The binder covered a surface of an acetyl xylan esterase domain-containing protein from Actinomycetes, where strands near the C-terminus lie between helices and loops. This surface presents nonpolar side chains, accessible backbone groups and several arginines. All structures and binding changes described here were computed from modelled interfaces rather than measured.

Target sequence: MTGALFPAVLGTEPLPTPDDYDEFWADALDRARRRSVAPRAVPVETLLTTIDVYDFSFAGSGGRTVTGWLRLPRQREGALPAVVHANGYGAGRLSPFDDLTWSSAGYAHLVVNTHGQGGGSTGHLLDGIEDPWNFYYRDVFVDVVRAVDAVRELDGVDASRVAMIGNSQGGGIALGVGAFAQGLAAVLAQSPFLTDAPTALQRAVQGPWTELRAYLTEHPERADAVARTLAYVDGVTSARHATAPGWISDGLADDICPPETTRTAIAAYAAPVLFREWPGAGHEAGGSRDMEAALRALRQRFAIG

Starting sequence of the 71-residue minibinder: MTKEELEELSKKFLKMLKEVFDSADPNEKINFVYYSDLTEEQQEIFDKMYDSGALTELHWKFVKKWIEERK

Modelled complex:
Amino acid sequence: MTGALFPAVLGTEPLPTPDDYDEFWADALDRARRRSVAPRAVPVETLLTTIDVYDFSFAGSGGRTVTGWLRLPRQREGALPAVVHANGYGAGRLSPFDDLTWSSAGYAHLVVNTHGQGGGSTGHLLDGIEDPWNFYYRDVFVDVVRAVDAVRELDGVDASRVAMIGNSQGGGIALGVGAFAQGLAAVLAQSPFLTDAPTALQRAVQGPWTELRAYLTEHPERADAVARTLAYVDGVTSARHATAPGWISDGLADDICPPETTRTAIAAYAAPVLFREWPGAGHEAGGSRDMEAALRALRQRFAIG
Amino acid sequence: MTKEELEELSKKFLKMLKEVFDSADPNEKINFVYYSDLTEEQQEIFDKMYDSGALTELHWKFVKKWIEERK
Repeated sequence: MTGALFPAVLGTEPLPTPDDYDEFWADALDRARRRSVAPRAVPVETLLTTIDVYDFSFAGSGGRTVTGWLRLPRQREGALPAVVHANGYGAGRLSPFDDLTWSSAGYAHLVVNTHGQGGGSTGHLLDGIEDPWNFYYRDVFVDVVRAVDAVRELDGVDASRVAMIGNSQGGGIALGVGAFAQGLAAVLAQSPFLTDAPTALQRAVQGPWTELRAYLTEHPERADAVARTLAYVDGVTSARHATAPGWISDGLADDICPPETTRTAIAAYAAPVLFREWPGAGHEAGGSRDMEAALRALRQRFAIG
Repeated sequence: MTKEELEELSKKFLKMLKEVFDSADPNEKINFVYYSDLTEEQQEIFDKMYDSGALTELHWKFVKKWIEERK
């Protein structure tokens, strides 16, 4: 009564870790790593005077070209710390002018495109959801781990000082990448999506969870296959395998990624984690206050300045 | 904020964390602080540390030590 708004179409308990979780991801990443990431950075004319922007690409899952925006401070000395960044559901990599904050603060900043997304696109959560090996987010998680690999190969980047960040979909990706990418200095996730699907399906009022709820309402016989697939990417599963310190935030009024789902992941987090809840806030969590706190925290962590 | 002020605030923050973690259900594994469960006074300390930029490393170190000492 006190929290569920919708029938439990995927049960009520957090998804269990698949028995072959480690083997599944090792195989997926080993296959991708048989290729060089082959990073390519093509300068973009932006008229910005303090930041260089590059149309960035590298080899992702299956050898597919993955795109992003690489932003570097124009005046830089020595190897920079780096932030690898994934955006929310439907957003893609956005424009070369979006999000100048990290590069302005002295970071190499790579925003990674999520394959096929852009312009507010939808339907991605359901793509291949009945089979873990065909699942859209399997490929996306591999792509973003390869983005970390690509950034670590760049001249002028300190491979030992890399953080993974994201909000919503990007938060769920950050948790997942944090389970596989070794040696990340931090994982920063705001309002993480893809997390605690059973609870999310009972509570989310809007956003991409509603696509899955509708699907399972029409096809209840598919629930077991969907649960099996999601268990590989679910933020609770990822948290159980966390290798880096985490910084996670959410808004207590979030009706897209219900705050209860984030609490489930936090309770499972396998490394030290800072959790910041924002009373009265929705999906934006702390917004610019989270950004400012992250800038201050990572400056200290990476000894910038 | 001066170094002295930050050191004093850090002591208050660590005291708050210890009080919260010591008051938790002894059968519950915890590795974090739920902001929404803090008193208003505790939230003020948390917010100041959060805004200072020093909270993240201090919190991570505290939680790591707490987990290791309690299984």

In the starting model, a binder loop spanning N31 to D37 lay against target residues between R263 and P279. The binder's second helix crossed the target's R276 and reached R289, while its third helix covered the target's P272, V273 and L274. Each variant was compared with the parent sequence, meaning the best design at that point.

Trial 1 introduced T56P, and the prediction was for far better binding. In the binder's third helix, threonine had rested against the target's L274 and A297. Proline kept both contacts and also reached the target's W247, suggesting that its nonpolar ring suited this hydrophobic patch better than a side chain bearing a hydroxyl. Although the salt bridge from binder D37 to target R263 disappeared, T56P was carried forward.

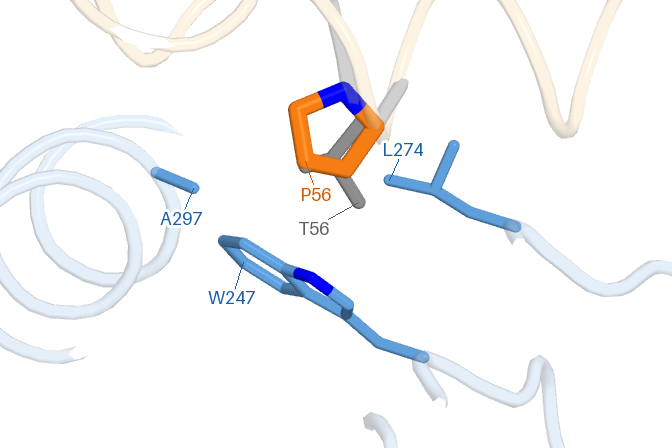
T56P beside target W247, L274 and A297, with the old side chain in gray, the new one in orange and target residues in blue. In every panel, a dashed line is a polar contact in that particular model; a bond that most other predictions lack is treated as absent in the text.

When F46H and D51A were engineered into the binder in trial 2, the target was predicted to find it a far looser partner. Both positions lie in the second helix. Histidine stayed against the target's R276 and hydrogen-bonded to the backbone of F275, but gave up phenylalanine's contact with L274. Alanine could not maintain aspartate's salt bridge to target R289, and binder Y50 also lost its hold on target W247. This trial alone could not apportion the damage.

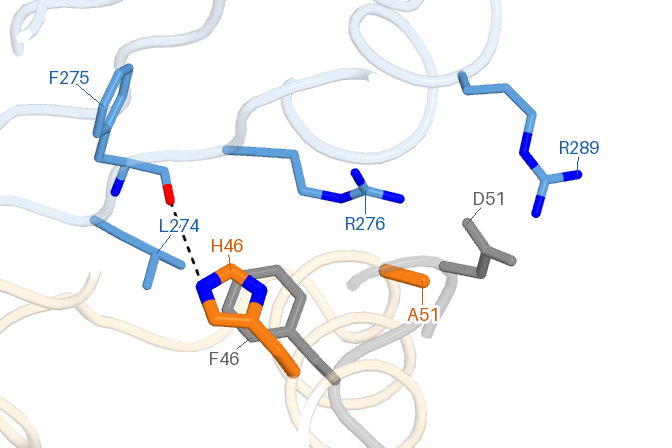
F46H and D51A with target L274, F275, R276 and R289.

For W60K, in trial 3, the model indicated severely impaired binding. This third-helix tryptophan had nestled among the target's A186, P245, G246, P272, V273 and R301, donating a hydrogen bond to the G246 backbone. The lysine variant could not be placed reliably, so its contacts were unknown. A flexible, positively charged chain was presumably a poor replacement for a broad ring beside an arginine.

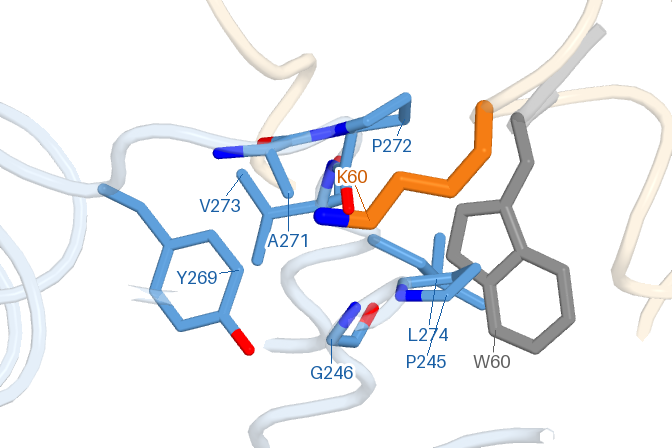
W60K laid onto the parent's pose, with target residues including P245, G246, P272 and V273.

The computed verdict on F46E, in trial 4, was no appreciable difference. Phenylalanine had leaned on the target's L274 and R276, whereas glutamate only grazed F275 and R276. The aromatic ring therefore seemed dispensable, which cast suspicion on D51A in trial 2 without excluding a penalty specific to histidine. The parent sequence was retained.

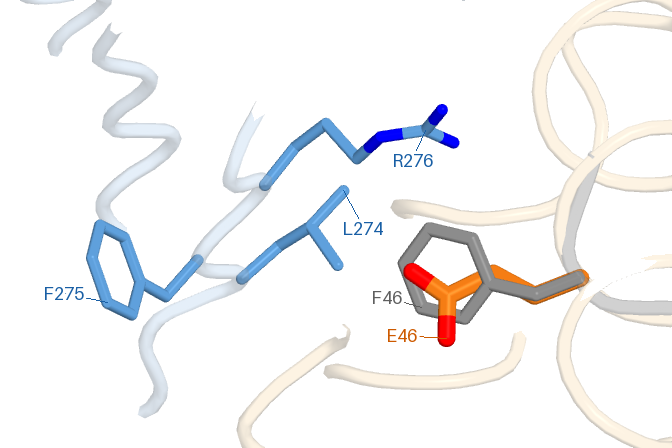
F46E with target L274, F275 and R276.

With G53W built in for trial 5, the binder was expected to be a much looser partner. Glycine, in the loop between the second and third helices, had lain just within reach of the target helix bearing A293, R296, A297 and Q300. Tryptophan made contact with target W247 and A297, but hydrogen bonds from binder Y50 to target W247 and from binder N31 to target Y269 were lost. Accommodating the large ring may have disturbed the wider fit.

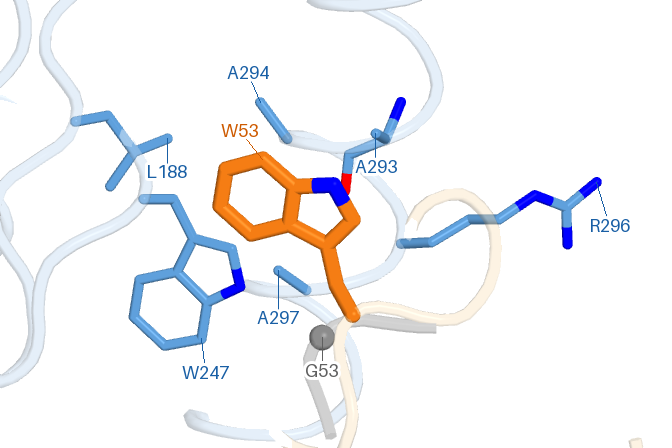
G53W near target W247, A293, R296 and A297, with the old binder laid onto the new pose.

Modelling of N31H with Y34R, in trial 6, pointed to greatly impaired binding. In the binder's interface loop, histidine forfeited asparagine's hydrogen bond to the target's Y269 backbone. Tyrosine had lain against target R263 and F275, while its replacement met I266 and F275, perhaps repelled by the like charge of R263. The binder also shifted on the target, and neither substitution could be blamed individually.

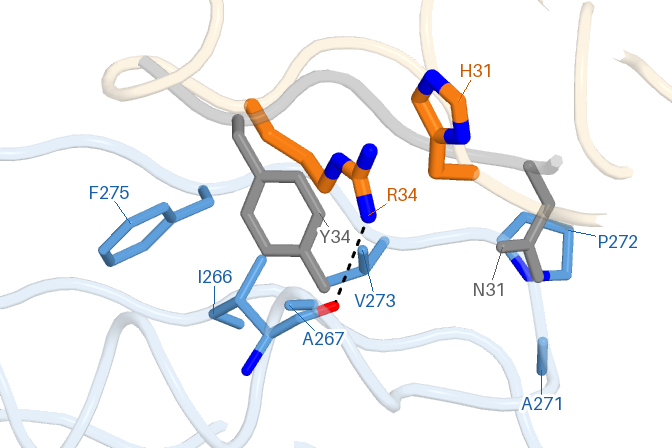
N31H and Y34R near target I266, P272, V273 and F275, with the old binder laid onto the new pose.

Trial 7 made the substitution G53N, and the computed call was far worse. Asparagine pressed against the target's R296, which glycine had only brushed, while binder P56 and W60 lost contact with target L274 and A186, respectively. Since two very different side chains had both fared badly, the binder probably depended on glycine here for its small size or its unusual backbone freedom.

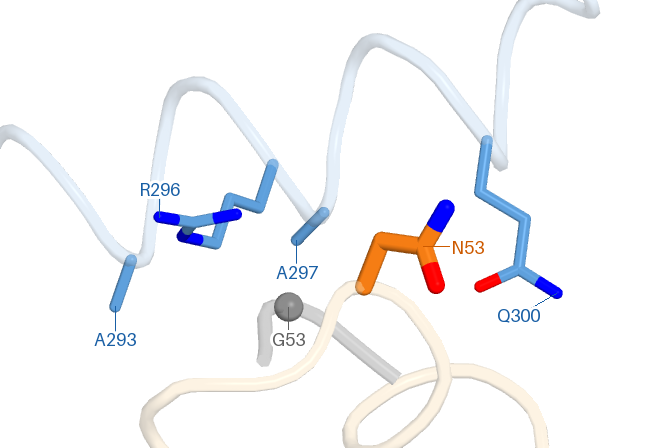
G53N with target A293, R296, A297 and Q300.

Once L55A was introduced in trial 8, the target was predicted to find the binder a tighter partner. Shortening this third-helix side chain nearly abolished its contact with target L274. However, binder Y50 now reached L274, and binder N31 gained a hydrogen bond between its own backbone and that of target V273. Alanine, which favors helices, may have allowed the surrounding residues to settle more closely. L55A joined the parent sequence.

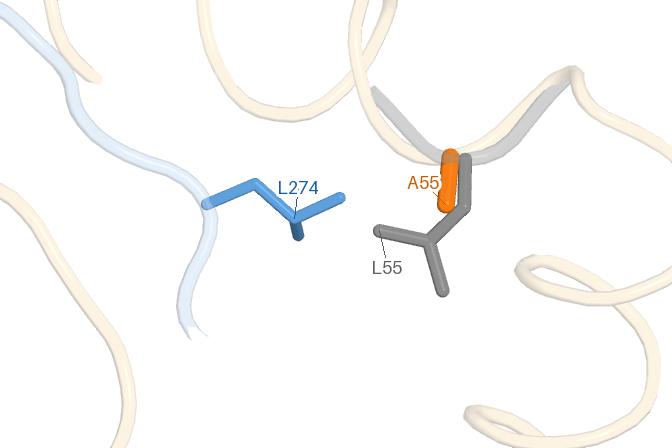
L55A with target L274.

The model's output for S52T with P56N, in trial 9, was strongly impaired binding. Position 52, in the binder's second helix, scarcely met the target as either serine or threonine. Asparagine at position 56 touched the same target residues as proline, namely W247, L274 and A297, although binder W60 lost target A186. The contacts thus explained little. A polar amide on a hydrophobic patch, or the loss of proline's rigidity, was a plausible cause, but P56N was not tested alone.

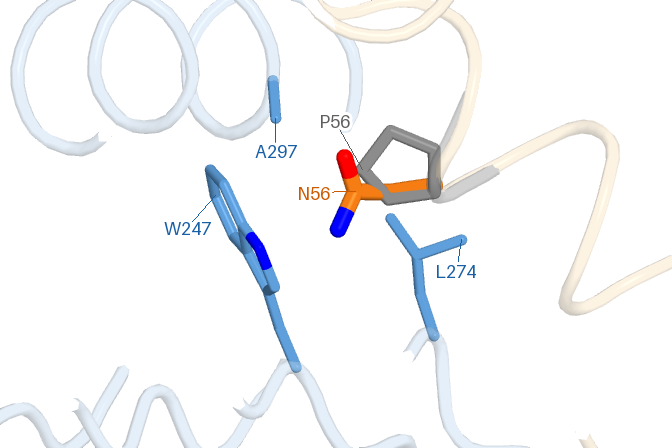
P56N with target W247, L274 and A297.

For V63I, in trial 10, the prediction was essentially no difference. This third-helix valine had touched the target's P272, whereas isoleucine made no consistent contact. Binder N31 lost hydrogen bonds to the target backbone, while binder Y35 gained one to target R276 and binder Y34 reached target E277. These changes may have offset one another, and valine was kept.

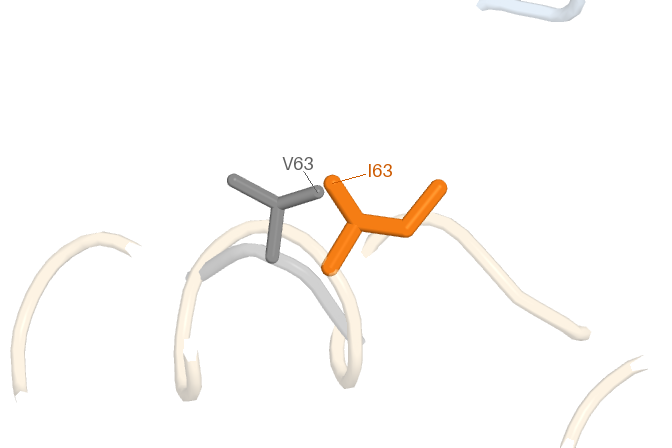
V63I with the old binder laid onto the new pose and no target residue close enough to be drawn.

Engineering H59W into the third helix in trial 11 was predicted to leave the binder a largely unchanged partner. Like histidine, tryptophan has a ring NH, and it preserved both the hydrogen bond to the target's V273 backbone and the contact with L274. It added packing against V273, but binder S36 lost its hydrogen bonds to target E277. The larger ring brought no apparent net benefit and was not adopted.

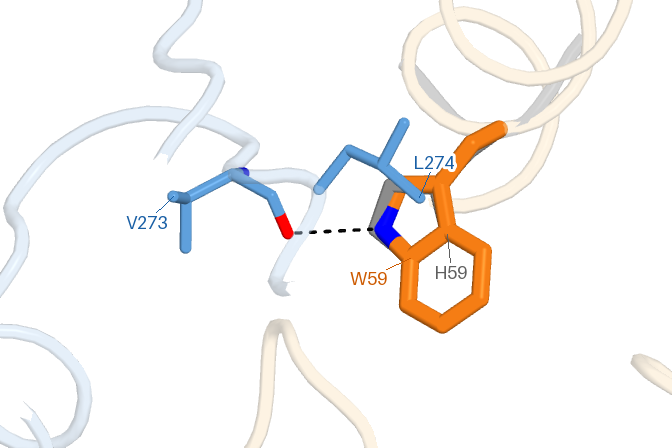
H59W with target V273 and L274.

In trial 12, the model reported impaired binding for D51N. The neutral amide, though similar in size to aspartate, lost the salt bridge to target R289 and only skimmed R296. The binder moved, and its N31 lost hydrogen bonds to the target backbone. Together with trial 2, this suggested that the negative charge helped hold the second helix in position.

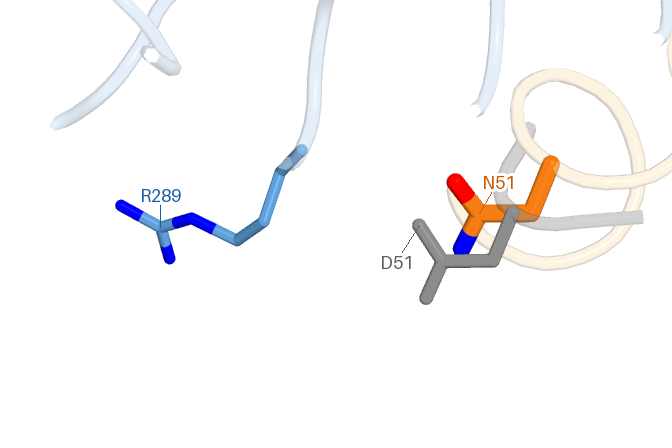
D51N with target R289.

Trial 13 combined F32S and S36T, and the computed call was better. In the interface loop, phenylalanine had rested on the target's I266 and A267; serine instead touched V273 and hydrogen-bonded to the backbone of V273 and F275, as a small hydroxyl side chain can at an exposed strand. Threonine at position 36 preserved the hydrogen bonds to target R263 and E277 and, with its extra methyl group, added packing against L252 and E277. Either substitution might have produced the gain, and both were carried forward.

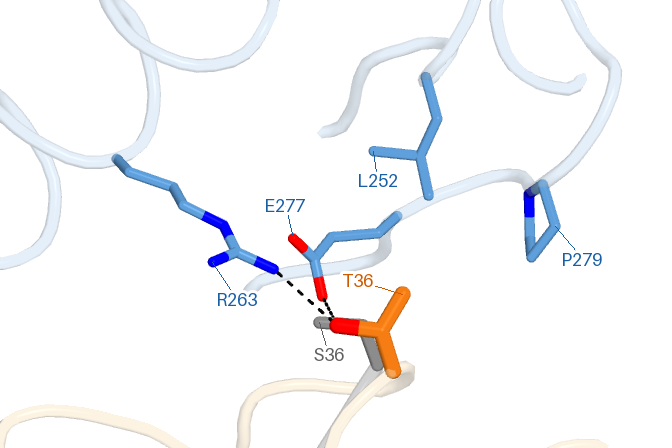
S36T with target L252, R263, E277 and P279.

With N31I and W60Y installed in trial 14, the target was expected to find the binder a far looser partner. Isoleucine could not reproduce asparagine's hydrogen bonds to the target backbone at I266, A267 and Y269. Tyrosine still met target P245, P272 and R301, but lacked tryptophan's contacts with A186, G246 and V273, including the hydrogen bond. Binder Y50 also parted from target W247. Both substitutions removed plausible anchors, and their effects could not be separated.

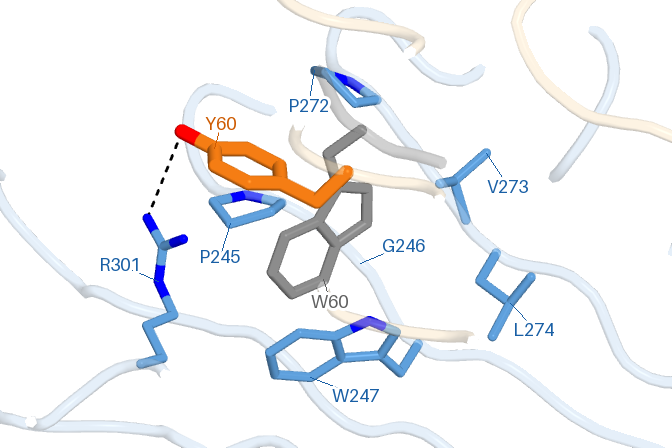
W60Y with target residues including P245, G246, P272, V273 and R301.

The best design overall was that of trial 13, carrying F32S, S36T, L55A and T56P. It was predicted to bind far better than the starting design, and its interface was modelled with confidence.

Final sequence: MTKEELEELSKKFLKMLKEVFDSADPNEKINSVYYTDLTEEQQEIFDKMYDSGAAPELHWKFVKKWIEERK

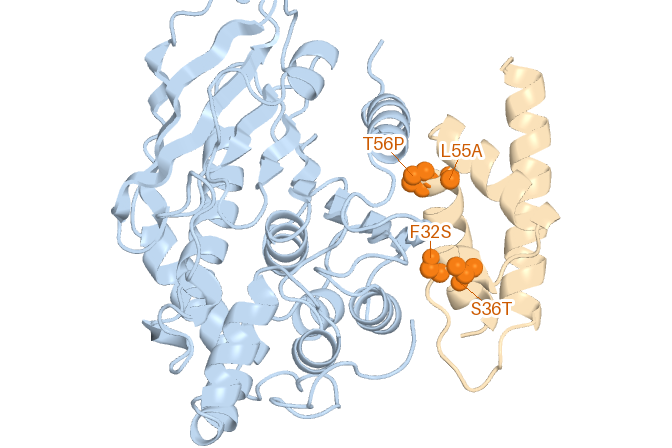
The whole final complex, with the target in pale blue, the binder in pale orange and side chains that differ from the start as orange spheres.

Taken together, the predictions favored a binder that covered the target's W247 and L274 with rings, supplied by Y50 and P56, and placed tryptophan at position 60 beside target P245, G246 and P272. Acidic binder residues D47, D51 and E57 paired with target R276, R289 and R301, respectively, although only D51 was varied. In the interface loop, the favored arrangement used small polar side chains, N31 and S32, to bond to the target backbone, with Y34, Y35 and T36 lying along the strand that bears target E277. The evidence for these loop preferences came only from paired substitutions and modelled contacts.

The predictions also favored little bulk at binder positions 53 and 55, where glycine and alanine did best, while positions 46, 59 and 63 each tolerated a replacement without benefit. They argued against adding a side chain at position 53, neutralizing D51 or replacing W60, and, less directly, against a polar residue at position 56 or the loss of asparagine at position 31.